Interviewer: The target is a DUF3806 domain-containing protein from Verrucomicrobiaceae.

Target sequence: MSQITTRPPNAEEQSILDGATAWVNELLEKEFKTKIRLTGTREDIPNLHTMLSEGPYTADPNAELTTFGIVFGHVLAREIPMRWVFYRDEQGSDLALQYQDLELFSFPCDMIFKRVEEGEDINEINLDLMLENLREALAEEAEKMRRSR

Starting minibinder sequence: SIKKLAEIIREELKKLKSLAEKFGLEDLIPIIEEFIEVLESEPEEERLKRIRELFEEYADFLDGVRAPDEFMLEAIVVATLIRRYIRRLASQ

The predicted pose of the binder on its target:
């Protein structure tokens, strides 16, 4: 049987979450020569799409895709009632978003990287659609869980 | 493919080992080396139990670690990849 535990992100984990936003803001300034900064809202998605399509920017593209995943995770947490947790089960641990207080989780660190590794064209990744599909799926699953109580 | 994912994980584990050495995280190094050995030496169909055991030790280490952001980001990359790898192995 699977056992799930969660806790709030610790100081080091929160530093990584905040640092992802800071890194992308630095990228916007230095590589894109713009004063636009991430808001943590859905308004970030067009900028994320542009930055994904024009990358990579370092010798470490896997860490970049993870970092962009975290920034998308901030958008998800703002637009969907989810919060960052440190998630652990028998299959391992990761930073995750927990939907409300239910055992429903999303893993933003892997969302973009997984698609690229599976061969999807990075220019075709649609973060708006991913957000809406996730919102609908979580709402449906949460409703099922409430009916079973 | 699952073979491609294993190759990516090996590459990231080597990078994480270098960071662990750089930042003096000696207790992690044997765990990383065992991960790499399993991915290099064991038949794919026999890896699931060993990888799960090693990942539990890895998760325990990460839960208590204090390390610079450079290490922590790479540790998250590795955790994310290994978690996906375990899910793919379990579904075969």

Designer: The structures are computed rather than measured, as is every verdict on whether an edit strengthens, weakens or maintains binding.

Interviewer: The first mutant combines Ala59→Lys, Asp60→Pro and Val77→Leu. What do the original residues touch?

Designer: Binder Ala59 grazes target Arg88 and Ser93, binder Asp60 forms a salt bridge with that arginine, and Val77 rests against target Ala63 and Thr66. The mutant ranks far lower than the starting design, our reference, and has no reliable binding pose. Proline removes a charge and may distort helix 3, but the blame can't be assigned to one edit.

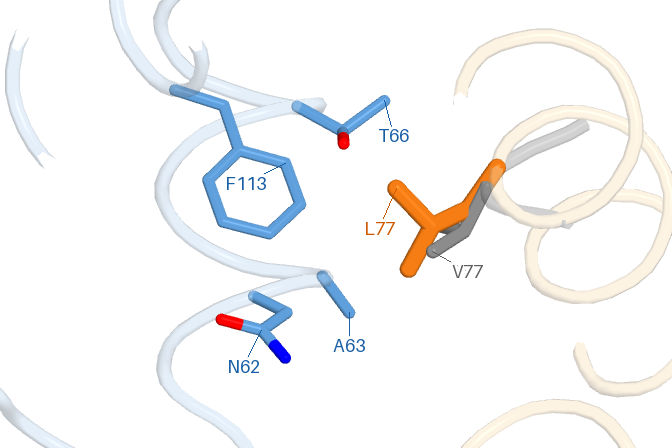
Val77→Leu overlaid on the reference pose near target Asn62, Ala63, Thr66 and Phe113, with the old side chain gray, the new one orange and target residues blue. Dashes in these pictures mark polar contacts in a single prediction; some don't hold up in repeat predictions, and the text doesn't count them.

Interviewer: What about Arg83→Tyr, in helix 4?

Designer: Arg83 lies against target Phe107. The edit is predicted to be very harmful, leaving the binder's placement uncertain. A rigid ring may be a poor substitute for arginine's long, flexible chain.

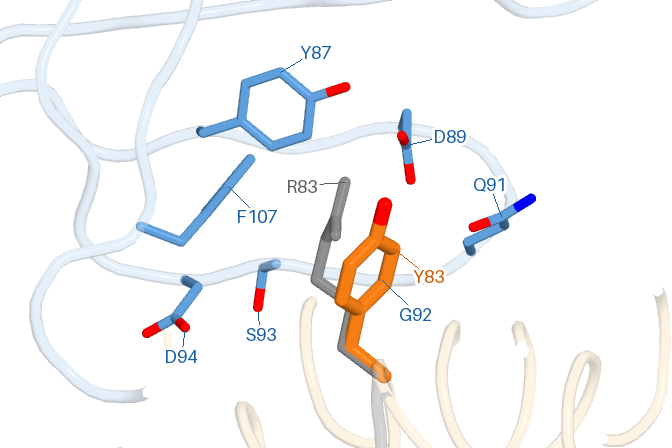
Arg83→Tyr overlaid on the reference pose near target Gly92, Ser93 and Phe107.

Interviewer: And Ile8→Phe, in helix 1?

Designer: Ile8 touches target Glu117. Phenylalanine ranks much lower, with no dependable complex. Both side chains are hydrophobic, so size or shape is the likelier problem.

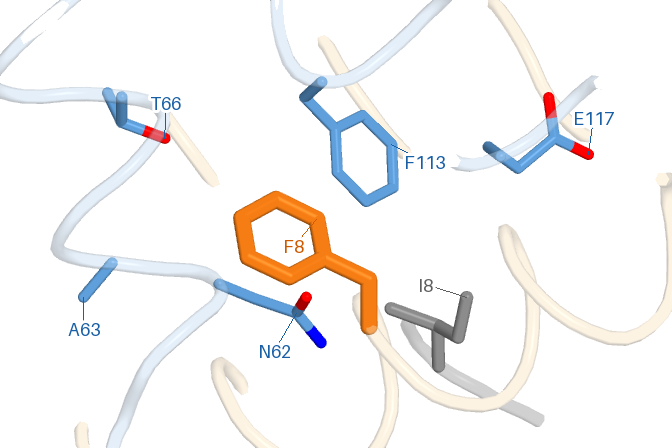
Ile8→Phe beside target Phe113 and Glu117.

Interviewer: How do Lys15→Ile, Val77→Glu and Arg84→Lys fare together?

Designer: Lys15 pairs with target Asp60, and Val77 meets target Ala63 and Thr66. Arg84 lies against target Asp110 and Lys114, forming salt bridges with Asp110 and Glu117. The combination is predicted to be very harmful, and no clear pose emerges. Losing an ion pair, burying a charge or shortening the reach toward those acids could each contribute.

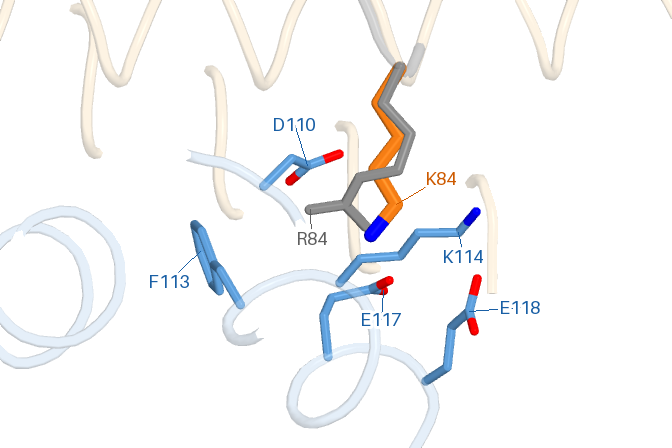
Arg84→Lys overlaid on the reference pose near target Asp110, Lys114 and Glu117.

Interviewer: What happens with Ile76→Asn?

Designer: Ile76, in helix 4, nestles against target Ile16, Leu95 and Cys109. This mutant ranks far below the reference and lacks a trustworthy pose. That nonpolar patch probably offers an amide little in return for shedding its water.

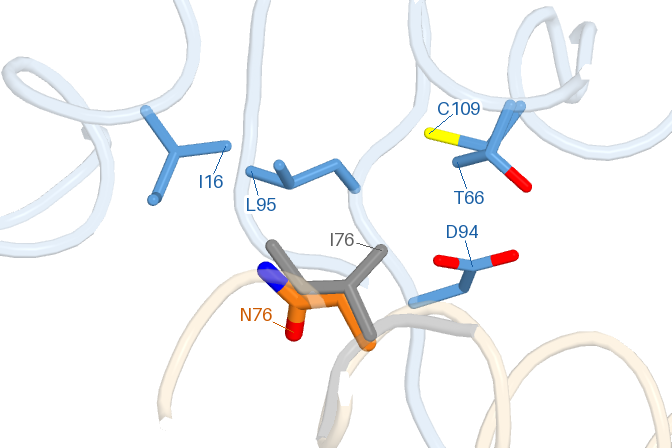
Ile76→Asn overlaid on the reference pose near target Ile16, Leu95 and Cys109.

Interviewer: Next is Glu12→Asn on the binder.

Designer: This helix 1 glutamate hydrogen-bonds to target Asn62 while sitting near the like charge of target Asp60. Replacing it is predicted to be very harmful, and the docking becomes uncertain. Asparagine removes the repulsion but may be too short to keep the hydrogen bond.

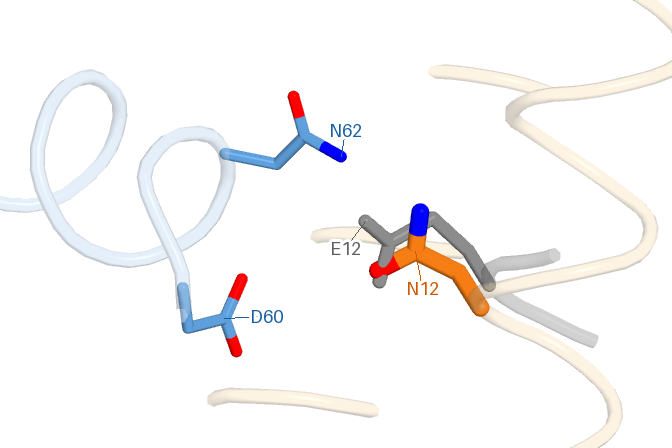
Binder Glu12→Asn beside target Asp60 and Asn62.

Interviewer: What about Val77→Trp alone?

Designer: It replaces the valine facing target Ala63 and Thr66, and it ranks far lower, without a settled pose. The bulky indole probably can't fit where helix 4 approaches the target's helix so closely.

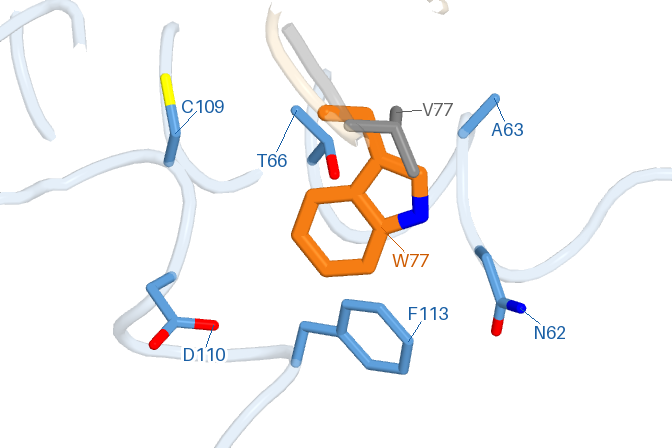
Val77→Trp overlaid on the reference pose near target Ala63, Thr66 and Phe113.

Interviewer: And Glu74→Trp with Ala79→Tyr and Arg84→Glu?

Designer: Glu74 is near target Asp60, Ala79 brushes target Ser93, and Arg84 pairs with target Asp110 and Glu117. Together the edits are predicted to be very harmful, giving no credible complex. Reversing a charge beside those acids is a plausible cause, though either new ring might also clash.

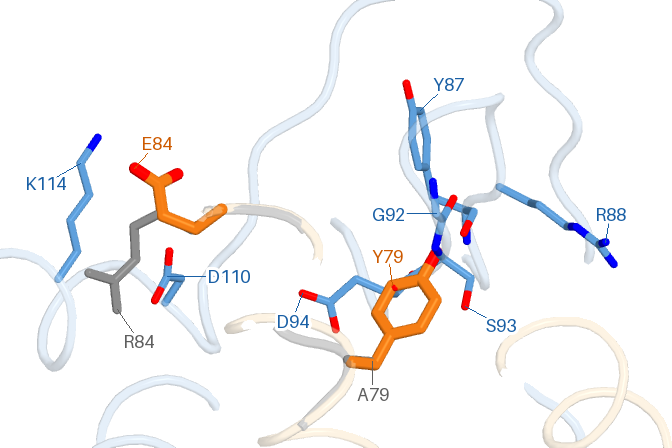
Arg84→Glu and Ala79→Tyr overlaid on the reference pose near target Ser93, Asp94, Asp110 and Lys114.

Interviewer: What does Ile51→Met do?

Designer: Ile51, in helix 3, has no lasting contact with the target. The mutant ranks higher and becomes the reference. Methionine makes no steady contact either, although binder Arg87 now rests against target Gln91. A shift in the binder's own packing is possible, but the contacts don't really explain the gain.

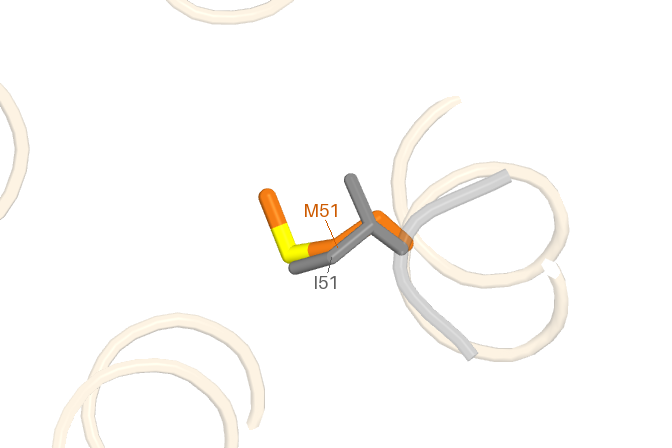
Ile51→Met, with no target residue near enough to draw.

Interviewer: On that background, what about Val77→Gln?

Designer: The valine's partners are target Ala63 and Thr66. Glutamine ranks much lower, and the binder finds no convincing placement. Taken with tryptophan, this suggests the site prefers something compact and nonpolar.

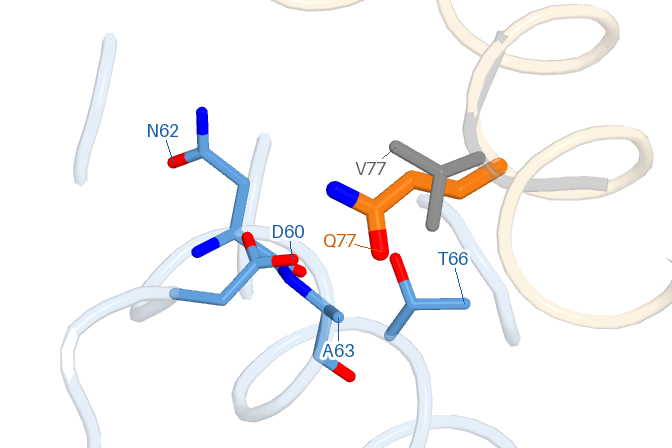
Val77→Gln overlaid on the reference pose near target Asn62, Ala63 and Thr66.

Interviewer: And Leu73→Phe, a turn earlier in that helix?

Designer: Leu73 sits against target Ile16 and Ala63. The swap is predicted to be very harmful and leaves the pose unresolved. The space may suit leucine's branched tip better than a broad, flat ring.

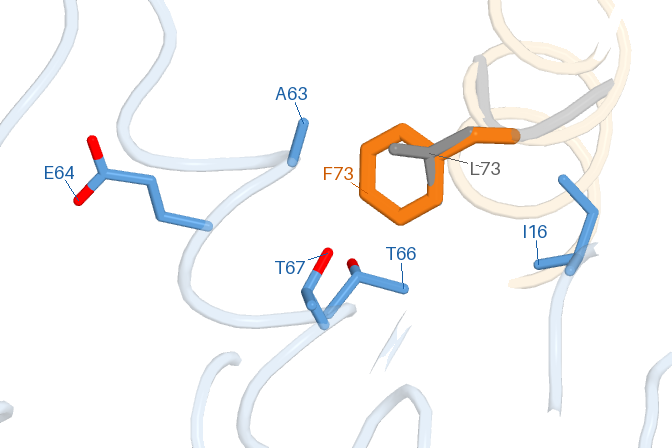
Leu73→Phe overlaid on the reference pose near target Ile16, Ala63 and Thr67.

Interviewer: How does Asp69→Thr do?

Designer: Asp69, early in helix 4, hydrogen-bonds to target Ser15 and leans on target Ile16. Threonine ranks far lower. It only skims those residues, and a salt bridge gained between binder Arg66 and target Glu12 apparently can't compensate.

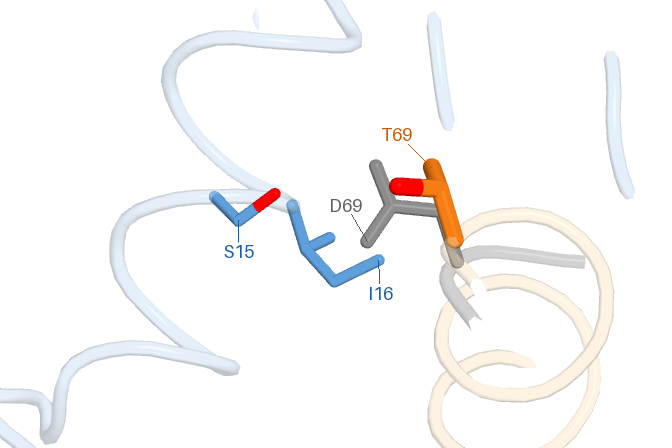
Asp69→Thr beside target Ser15 and Ile16.

Interviewer: And Asp69→Tyr?

Designer: Replacing that same contact with target Ser15 and Ile16 is predicted to be harmless: the mutant ranks about level, and the reference stays. Tyrosine lies across target Ser15, Ile16 and Gly19. The Arg66 salt bridge appears here too, while binder Ile76 loses touch with target Ile16. Broader packing seems able to stand in for the hydrogen bond, whereas threonine supplies neither.

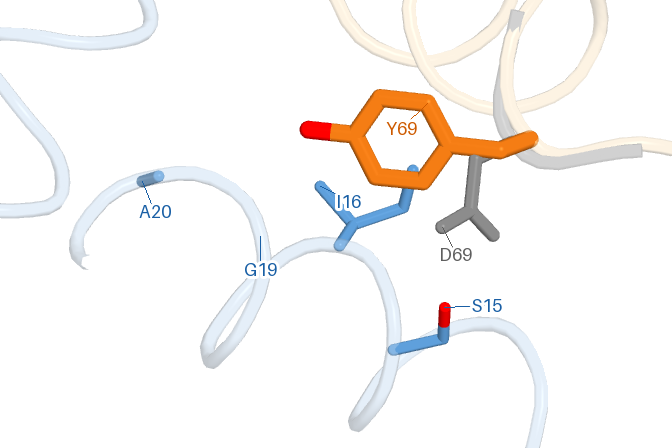
Asp69→Tyr beside target Ser15, Ile16, Gly19 and Ala20.

Interviewer: What about Ala79→Met?

Designer: Ala79, in helix 4, only just reaches target Ser93. This mutant ranks far higher and is the new reference. Methionine settles against Phe86, Ser93 and Asp94 on the target's strands, probably filling space that alanine leaves empty. Its flexibility may matter, though tyrosine here appears only alongside other edits, so the comparison is uncertain.

Elsewhere, binder Leu5 meets target Phe113, Val77 reaches target Asn62, and the backbone of binder Ala67 hydrogen-bonds to target Glu12. Binder Glu12 and Glu74 also no longer crowd target Asp60, suggesting a wider adjustment of the fit.

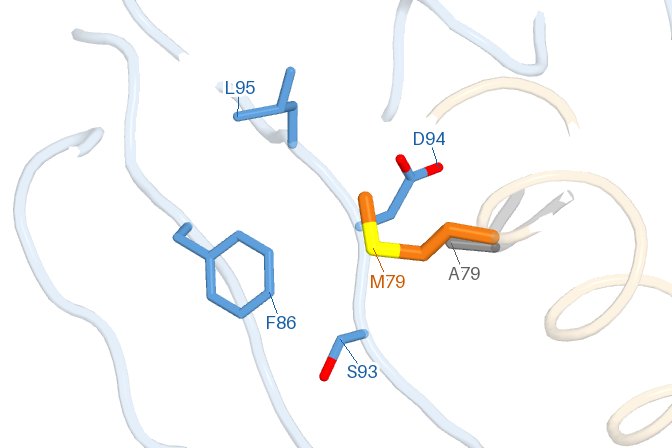
Ala79→Met beside target Phe86, Ser93, Asp94 and Leu95.

Interviewer: Next come Phe55→Val, Val77→Thr and Arg87→Val.

Designer: On the target, Phe55 covers Gly92 and Ser93, Val77 touches Asn62, Ala63 and Thr66, and Arg87 touches Gln91. The set is predicted to be very harmful, with no reliable pose. The shorter valines may forfeit contacts, and threonine adds polarity at position 77, but their effects can't be separated.

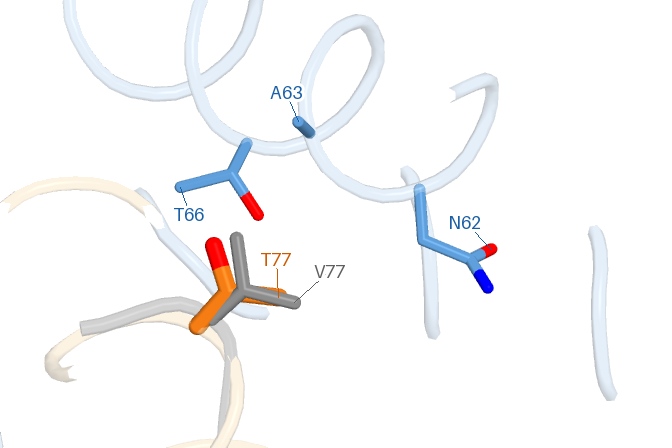
Val77→Thr overlaid on the reference pose near target Asn62, Ala63 and Thr66.

Interviewer: And Glu42→Ile, Phe55→His and Glu57→Lys?

Designer: Glu42, in a loop, and Glu57, in helix 3, have no persistent target contacts, while Phe55 lies on target Gly92 and Ser93. The mutant ranks higher, so all three edits carry forward. Histidine stays against Gly92 and hydrogen-bonds to the backbone of target Asp89; the other new residues remain out of steady contact.

Binder Arg52 now pairs with target Glu90, Ala59 meets target Arg88, and the backbone of Leu62 hydrogen-bonds to target Asn10, though binder Arg83 loses a salt bridge to target Asp89. A polar ring plausibly suits that exposed backbone, and shedding negative charge may help near an acidic target, but no edit earns the credit alone.

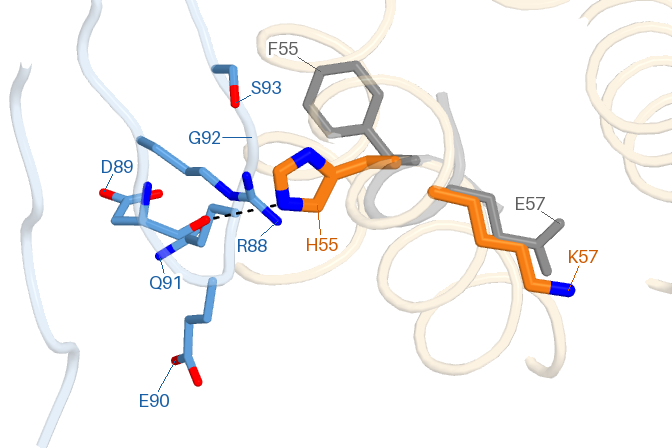
Phe55→His and Glu57→Lys with target Arg88, Asp89, Glu90 and Gly92.

Interviewer: What about Arg83→Val?

Designer: Arg83 now stretches along target Gly92, Ser93 and Phe107. Valine ranks lower, so the reference stands. It keeps Gly92 and Ser93 but falls short of Phe107. Binder Arg87 gains a salt bridge to target Asp89, while the contacts of Arg52 with target Glu90 and Ala59 with target Arg88 disappear. Given tyrosine's result too, this position seems to need reach combined with flexibility or positive charge.

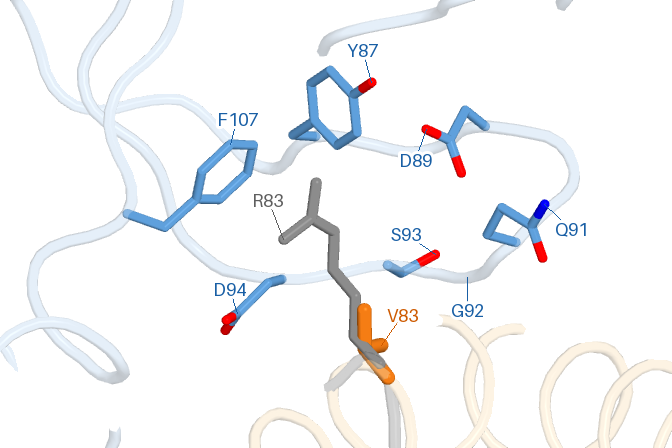
Arg83→Val beside target Gly92, Ser93 and Phe107.

Interviewer: Which design comes out best overall?

Designer: The one carrying Glu42→Ile, Ile51→Met, Phe55→His, Glu57→Lys and Ala79→Met. It ranks far above the start, and its interface is predicted with confidence.

Final sequence: SIKKLAEIIREELKKLKSLAEKFGLEDLIPIIEEFIEVLESIPEEERLKRMRELHEKYADFLDGVRAPDEFMLEAIVVMTLIRRYIRRLASQ

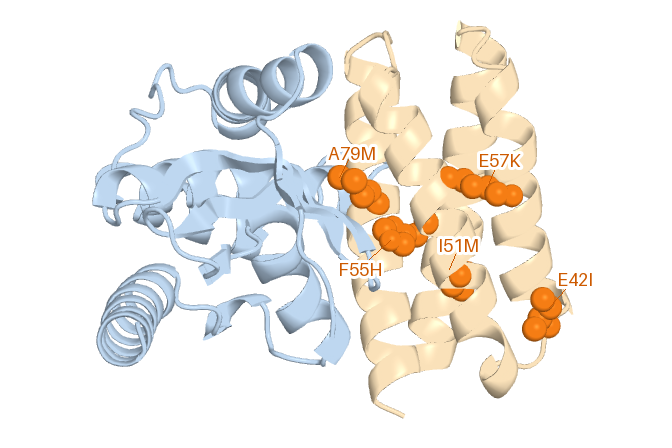
The final complex, with the target pale blue, the binder pale orange and side chains that differ from the start as orange spheres.

Interviewer: So what does this target want from a binder?

Designer: The predictions favor a closely fitted aliphatic face on helix 4. Binder Leu73 and Ile76 cover the patch around target Ile16, compact Val77 sits against target Ala63 and Thr66, and long, flexible Met79 reaches target Phe86. Position 69 needs real contact with target Ser15 and Ile16, through aspartate's hydrogen bond or tyrosine's ring.

Around that core, they favor keeping binder Ile8 against target Phe113, binder Glu12 bonded to target Asn62, and Arg83 extended toward target Phe107. With less certainty, since the evidence comes from combined edits, they support Arg84 facing target Asp110, the salt bridges from binder Lys15 to target Asp60 and binder Asp60 to target Arg88, and His55 beside the backbone of target Asp89. Methionine at 51 is favored for unclear reasons.

They argue against bulky rings at binder positions 8, 73, 77 and 83, polar amides at 76 and 77, and short replacements that give up contact at 12, 69 and 83.